A binder for this site on a phage protein from Enterobacteriaceae had to recognize several kinds of surface at once. A helix presented nonpolar side chains among charged ones, and a neighbouring strand offered backbone hydrogen-bonding groups between basic residues. The chemical problem was to cover the nonpolar surface while compensating the polar groups for the water they lost.

Target sequence: MTHTVTRLLPEAFERLAAIKAKYPDMKHTALVGELLKESVSLTPFDNVKGVAEGSKAIRITTGQLELLKAQSAVAGCSMIQVLSAKVHQLADKLEV

Starting nanobody (VHH): EVQLVESGGGLVQPGGSLTLSCAASGFTLDVIFEAWYRQAPGKKRELVAGITLRGLLIYMDSVKGRFTISRDNAKNSVYLQMNSLRAEDTAVYYCARVVDDPDDETFKTHWGQGTLVTVSS

A model of the two together, with the target as the first chain:
């Protein structure tokens, strides 16, 4: 299994840790897989793109990254914005 | 090294209250999430309550309204106030800290030794 790195905005990273804490036996790769299943509704704003200040690295498989790239292209938003929104949506569903 | 030490467990009657404390020492990594878990005999360890770095609070449904997690950053401590205790709250309670592990780019959980809470008549 080949892995690489993607990034989350700081608030999303914190909430991902809370999701992991709720399901401590879930493997990291499986958790990322669940994130990628989230359908998010993003509104593109010209002034909201691309600032990764304070962003945090997380591990992702190369196959999962290719899926995220495709989702990013469809949404018209950066990968960090898309993945961060998926974390917030999943965290909301799990009440974390 | 990093240590988490729980205290405050004991025997209490139904309807009673206890305050659990978790004192931390030896920290060098950024703490993202602090939590209390519990494990009853024959059951898996489960998250009871948690608090994020920014103060977001998380509770399991069965303890909402009865338990309160709090943090004192100056004392490097986390507390669990348990009110209206019931027999089903009997368990070993563990504090935990989730840190950012930059070497593995994943989360790492540090666990305390546990403190026993027994709710019995």
């Amino acid at each position: 299994m080949t892995h690489t790195v993607t990034r989350l905005l700081p608030e999303a990273f914190e909430r991902l840790a809370a999701i992991k804490a709720k399901y401590p036996d879930m493997k990291h790769t499986a958790l990322v897989g669940e994130l990628l299943k989230e359908s998010v509704s993003l509104t593109p704003f010209d002034n909201v793109k691309g600032v990764a200040e304070g962003s945090k690295a997380i591990r992702i498989t190369t196959g999962q990254l290719e899926l995220l790239k495709a989702q990013s292209a469809v949404a018209g938003c950066s990968m960090i914005q898309v993945l961060s929104a998926k974390v917030h949506q999943l965290a909301d569903k799990l009440e974390v | 090294e990093v240590q988490l030490v729980e205290s405050g467990g004991g025997l209490v009657q139904p309807g009673g209250s206890l305050t659990l404390s978790c004192a931390a020492s030896g920290f060098t990594l950024d703490v993202i999430f602090e939590a209390w878990y519990r494990q009853a005999p024959g059951k898996k360890r489960e998250l009871v309550a948690g608090i994020t770095l920014r103060g977001l609070l998380i509770y399991m449904d069965s303890v909402k309204g009865r338990f309160t997690i709090s943090r004192d950053n100056a004392k490097n401590s986390v507390y669990l106030q348990m009110n209206s205790l019931r027999a089903e709250d009997t368990a070993v309670y563990y504090c935990a800290r989730v840190v950012d592990d930059p070497d593995d780019e994943t989360f790492k959980t540090h666990w305390g030794q546990g403190t026993l809470v027994t709710v019995s008549s």

Residues are numbered sequentially along each chain, not by an antibody scheme. Every structure and outcome here reflects a computational prediction of the interface, and none was measured in a laboratory.

## Variant 1: L56Y/F107Y

L56Y/F107Y was predicted to destabilize the complex relative to the starting design. In the binder's CDR3, F107 had rested against target F13, L16, A17 and K20, while L56 in CDR2 only grazed target R15 and V96. The variant could not be placed reliably. An added hydroxyl may have suited the largely nonpolar patch around F107 poorly, but neither change was tested alone.

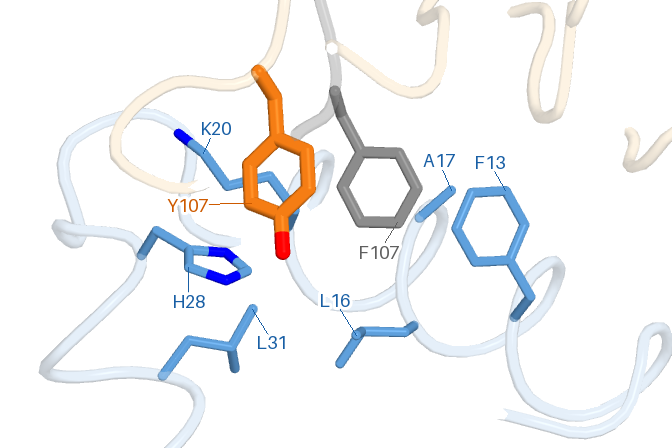
F107Y overlaid on the earlier pose near target F13, L16, A17 and K20, with the old side chain gray, the new one orange and the target blue. Dashes in these pictures mark polar contacts in a single prediction; the discussion ignores those that don't recur across predictions.

## Variant 2: D100E/E105G

The prediction for D100E/E105G was also a less stable complex. Binder D100 had touched target F13 and formed a salt bridge with target K56, while binder E105 made a backbone-to-backbone hydrogen bond with target R59. No dependable pose emerged, leaving it unclear whether the longer acid or the more flexible backbone mattered.

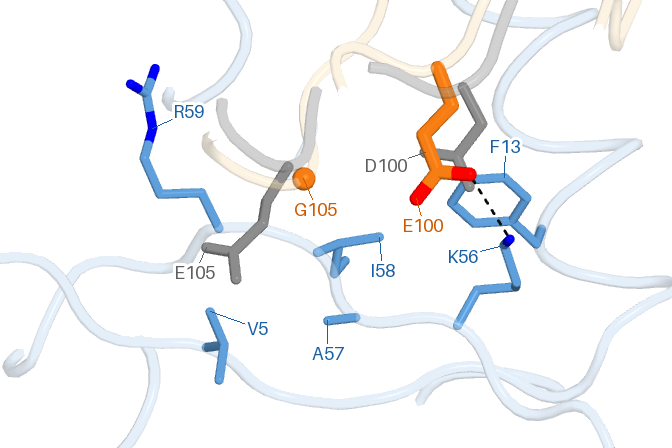
D100E and E105G with target F13, K56, A57 and R59.

## Variant 3: D30E/L56R

D30E/L56R was predicted to stabilize the complex greatly and became the best design so far. Binder D30 had scarcely reached target K56, whereas glutamate, one methylene longer, formed a salt bridge. Binder R56 hydrogen-bonded to the backbone of target V96, despite lying near the like charge of target R15. Elsewhere, binder D104 gained a backbone hydrogen bond to target R59, and binder W111 met target P24. Longer polar side chains plausibly made marginal contacts useful, although the credit belonged to the pair.

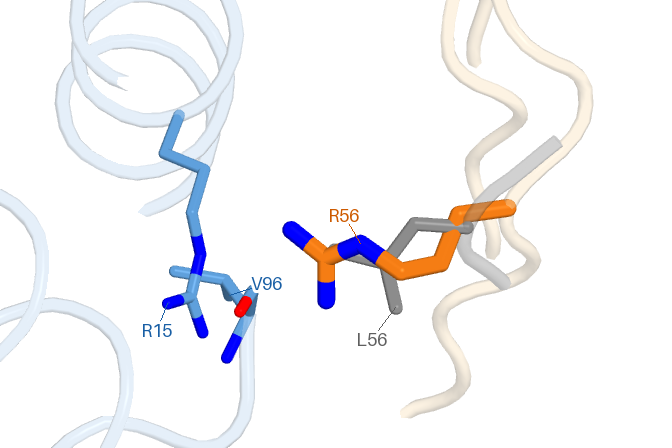
L56R beside target R15 and V96.

## Variant 4: R54I/D104M/F107Y

Strong destabilization was predicted for R54I/D104M/F107Y. Binder R54 had held target E14 through packing, a salt bridge and a backbone hydrogen bond, and binder D104 had bonded to target R59. The variant had no trustworthy pose. Loss of the arginine's charge and the recurring tyrosine were both possible causes.

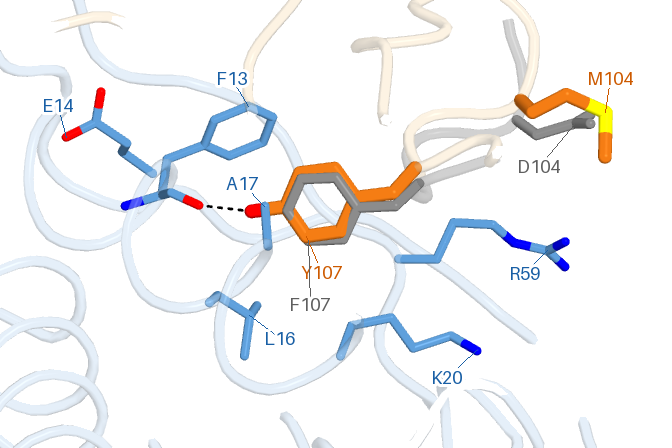
F107Y and D104M with target F13, L16, A17, K20 and R59.

## Variant 5: E30D/I32Y/F107I

E30D/I32Y/F107I left predicted stability about the same and was not kept. Binder Y32 still covered target F13, E14 and A17, and binder I107 retained the phenylalanine's partners, suggesting that this patch did not require a ring. The salt bridge to target K56 and some bonds to target E14 disappeared, perhaps offset by new packing from binder L53 and V98.

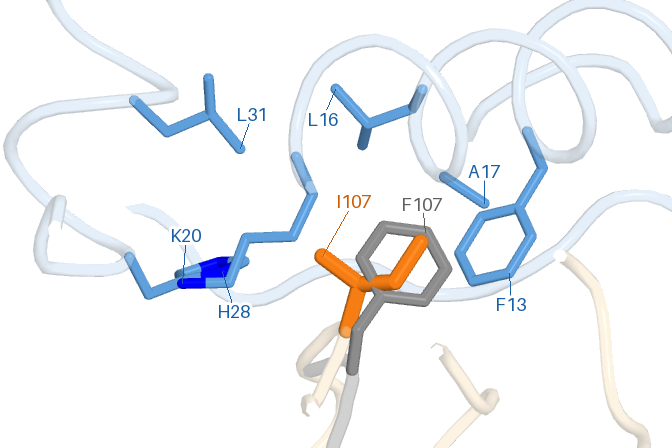
F107I among target F13, L16, A17 and K20.

## Variant 6: D100L/D104Y

Together, D100L/D104Y was predicted to destabilize the complex. Binder L100 stayed against target F13 but could not pair with target K56. Binder Y104 preserved the backbone hydrogen bond to target R59 and added packing there. Removing two acids beside a basic strand may have cost more than the packing returned.

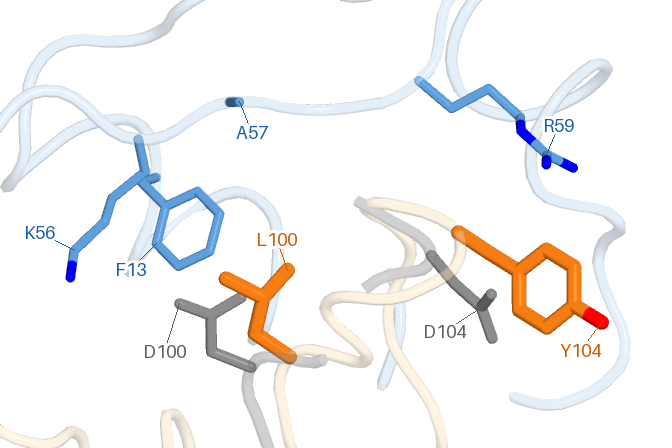
D100L and D104Y with target F13, K56 and R59.

## Variant 7: T106L

The single change T106L was predicted to destabilize the complex severely. Binder T106 had fitted against target H28 and R59. Leucine reached target I58 as well, but neighbouring binder E105 lost its packing against target R59. The larger side chain may have crowded the loop, so an extra contact did not imply a better fit.

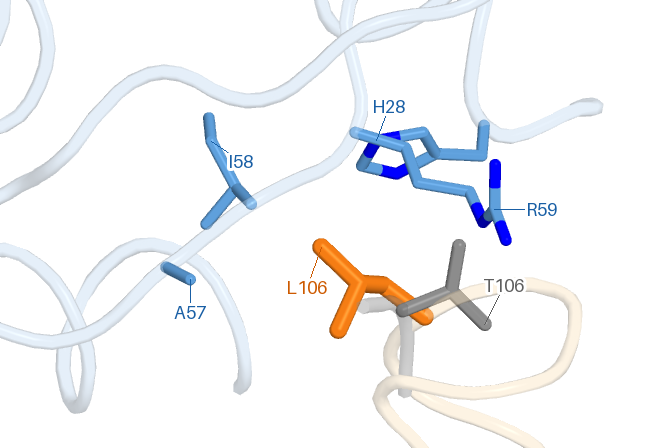
T106L near target H28, I58 and R59.

## Variant 8: T106G

T106G was predicted to destabilize the complex too, though less than leucine had. Glycine only brushed target H28, binder E105 lost contact with target A57 and I58, and binder I32 drew away from target E14. Position 106 therefore seemed to need a small side chain to support the packing around it.

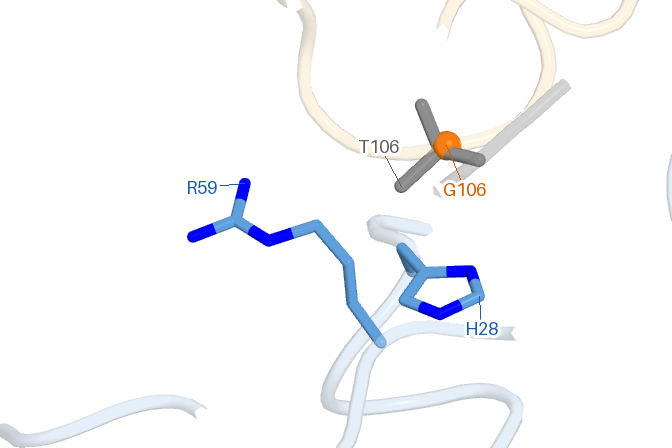
T106G beside target H28 and R59.

## Variant 9: F33M/R56I/D100W

With F33M/R56I/D100W, the modelled complex was destabilized. Binder M33 kept the contacts with target A18 and A21, but I56 gave up the hydrogen bond to target V96, and W100 the salt bridge to target K56. Binder F107 also lost contact with target K20. The missing polar links offered a plausible explanation, without singling out one change.

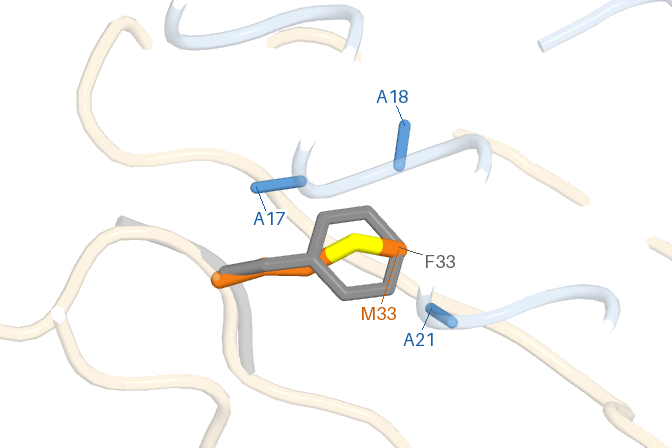
F33M facing target A17, A18 and A21.

## Variant 10: E30D/L53F/I58L

E30D/L53F/I58L was predicted to be destabilizing. Yet binder D30 still paired with target K56, F53 kept the backbone hydrogen bond to target E14, and L58 remained against target V96. The contacts did not explain this result.

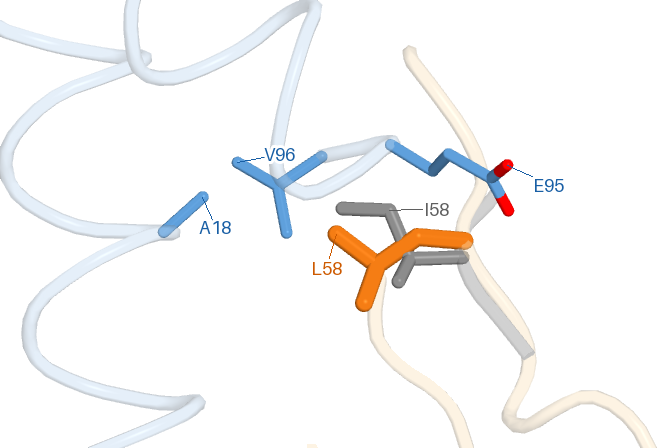
Binder I58L near target A18, E95 and V96.

## Variant 11: E105G/T106S

E105G/T106S made little difference to predicted stability and was not carried forward. Binder G105 shed the packing against target V5, A57, I58 and R59 but preserved the backbone bond to R59. Binder S106 still met target H28. Backbone pairing and a small hydroxyl-bearing neighbour apparently sufficed here.

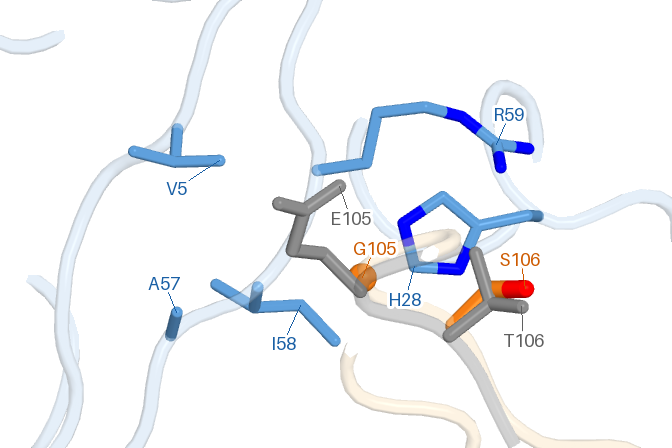
E105G and T106S with target V5, H28, A57, I58 and R59.

## Variant 12: L53F/R54A/R56F

L53F/R54A/R56F was predicted to destabilize the complex greatly. The changes removed the binder arginines that had bonded to target E14 and V96, and no reliable pose remained. Both variants lacking R54 had now fared this way, which suggested an anchoring role, although each carried other changes.

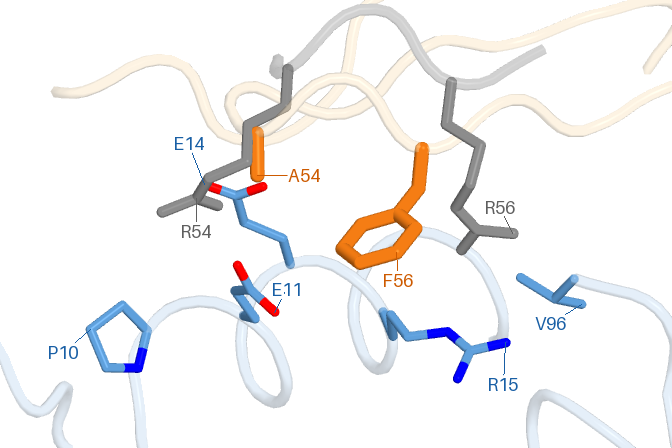
R54A and R56F with target E11, E14, R15 and V96.

## Variant 13: E105F

On its own, E105F was predicted to stabilize the complex, and it joined D30E/L56R in the best design so far. Like the glutamate, binder F105 lay against target V5, A57, I58 and R59 and paired with the backbone of R59. The partners were unchanged, so any explanation was tentative: an uncharged side chain may have been easier to bury on this partly nonpolar surface.

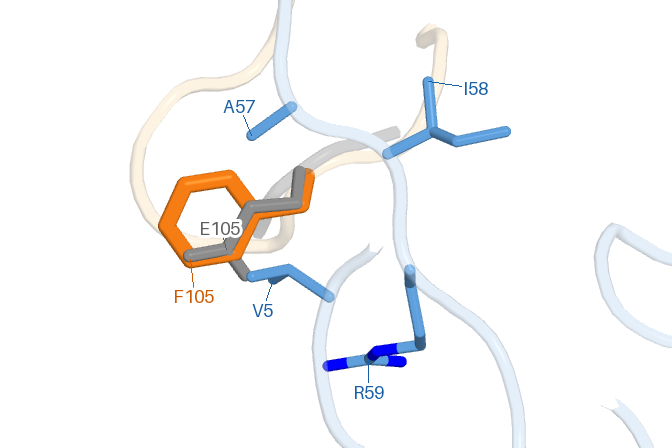
E105F against target V5, A57, I58 and R59.

## Variant 14: F105D/T106L

A large destabilization was computed for F105D/T106L. Binder D105 lost the strand contacts, including the backbone bond to target R59, and touched target H28 instead. Binder L106 met target H28 and I58. Because T106L had been strongly unfavorable alone, the aspartate's share could not be judged.

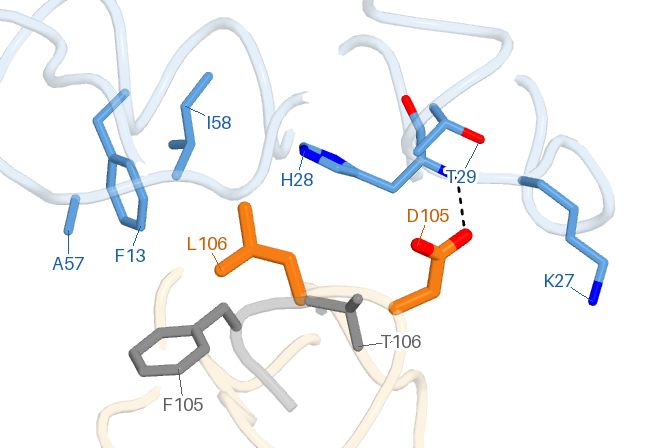
F105D and T106L near target H28, A57 and I58, with the old binder overlaid on the new pose.

## Variant 15: F105Q

F105Q was predicted to be roughly neutral, so phenylalanine stayed. Glutamine preserved the strand packing and backbone bond, while binder R54 gained a salt bridge to target E11. An aromatic ring appeared unnecessary at position 105.

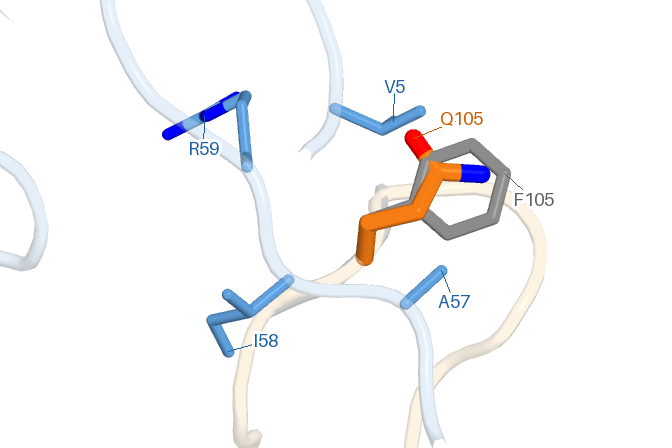
F105Q against target V5, A57, I58 and R59.

## Variant 16: L53D/D100N/F105H

Predicted stability was essentially unchanged by L53D/D100N/F105H, which was not retained. Binder D53 made a backbone hydrogen bond to target E14 despite their like charges, and binder H105 maintained the strand contacts. Binder N100 stayed on target F13 without a salt bridge to target K56, so that bridge seemed dispensable in this combination.

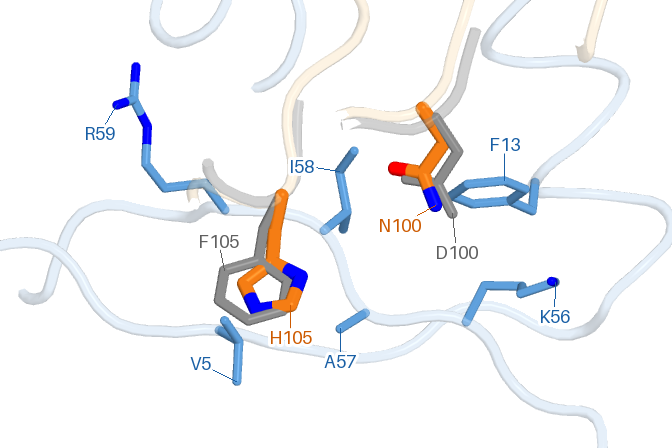
F105H and D100N with target V5, F13, K56 and R59.

## Variant 17: F33V/L53K/D104K

F33V/L53K/D104K was predicted to stabilize the complex, and all three changes were carried forward. Binder V33 touched target A17 in place of A18 and A21, while binder V98 took up contact with A21. Binder K53, like the leucine, only skimmed target E14, and K104 lost the salt bridge and backbone bond to target R59. Binder R56 exchanged its bond to target V96 for packing against target R15. Repacking along the helix may have helped, but the contacts did not clearly account for the gain.

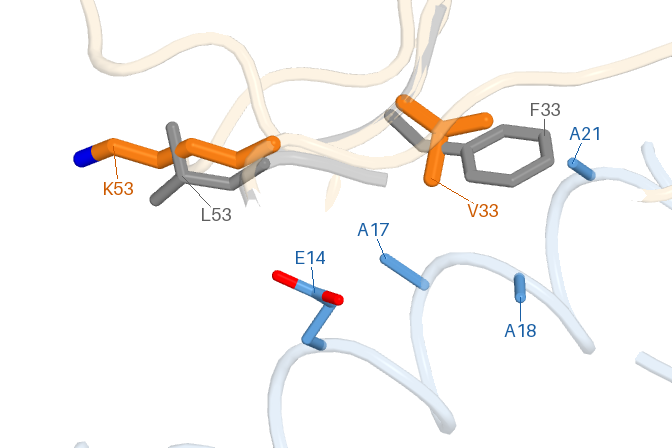
F33V and L53K with target E14, A17, A18 and A21.

## Variant 18: F105G

F105G was predicted neither to stabilize nor to destabilize the complex appreciably, and was not kept. Glycine lost the side-chain packing but maintained the backbone bond to target R59. At target E14, binder K53 gained a backbone hydrogen bond as binder R54 lost its salt bridge. The main chain again appeared to supply the more important contact at position 105.

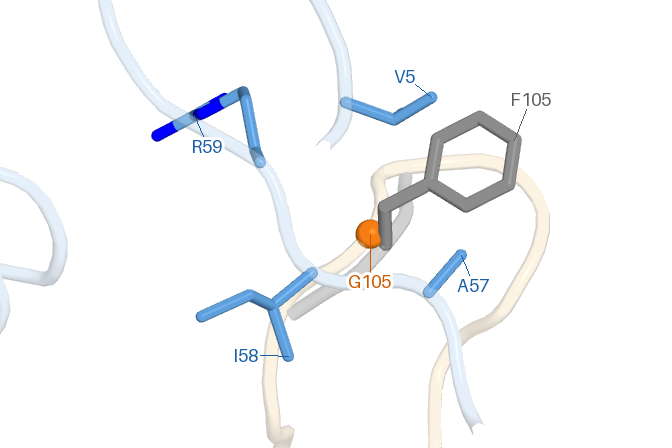
F105G beside target V5, A57, I58 and R59.

## The resulting interface

The best design overall was variant 17, which carried D30E/F33V/L53K/L56R/D104K/E105F. Its interface was modelled with confidence, and its complex was predicted to be far more stable than the starting one.

Final sequence: EVQLVESGGGLVQPGGSLTLSCAASGFTLEVIVEAWYRQAPGKKRELVAGITKRGRLIYMDSVKGRFTISRDNAKNSVYLQMNSLRAEDTAVYYCARVVDDPDKFTFKTHWGQGTLVTVSS

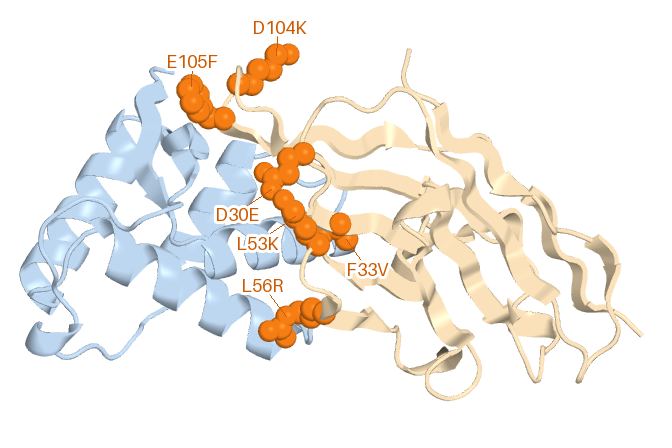
The whole final complex, with the target pale blue, the binder pale orange and the side chains that differ from the start as orange spheres.

The predictions favored nonpolar cover for the target helix around F13, L16, A17 and A21, supplied by binder I32, V33, V98 and F107. Polar contacts surrounded this core: binder T52 and R54 held target E14, framework Y37 bonded to the backbone of target A21, and binder E30 and D100 paired with target K56. The largest gain came with long, charged side chains at binder positions 30 and 56 together, although individual salt bridges could be lost without a net penalty.

Along the target strand, the predictions favored backbone pairing between binder position 105 and target R59. Phenylalanine improved on glutamate there, but glutamine, histidine and glycine could each replace it. Binder position 106 was more demanding and suited threonine or, in one combination, serine. The clearest changes to avoid were leucine and glycine at 106. Tyrosine at 107, replacement of R54 and bulky nonpolar residues at 100 were also disfavored, though only ever in the company of other changes.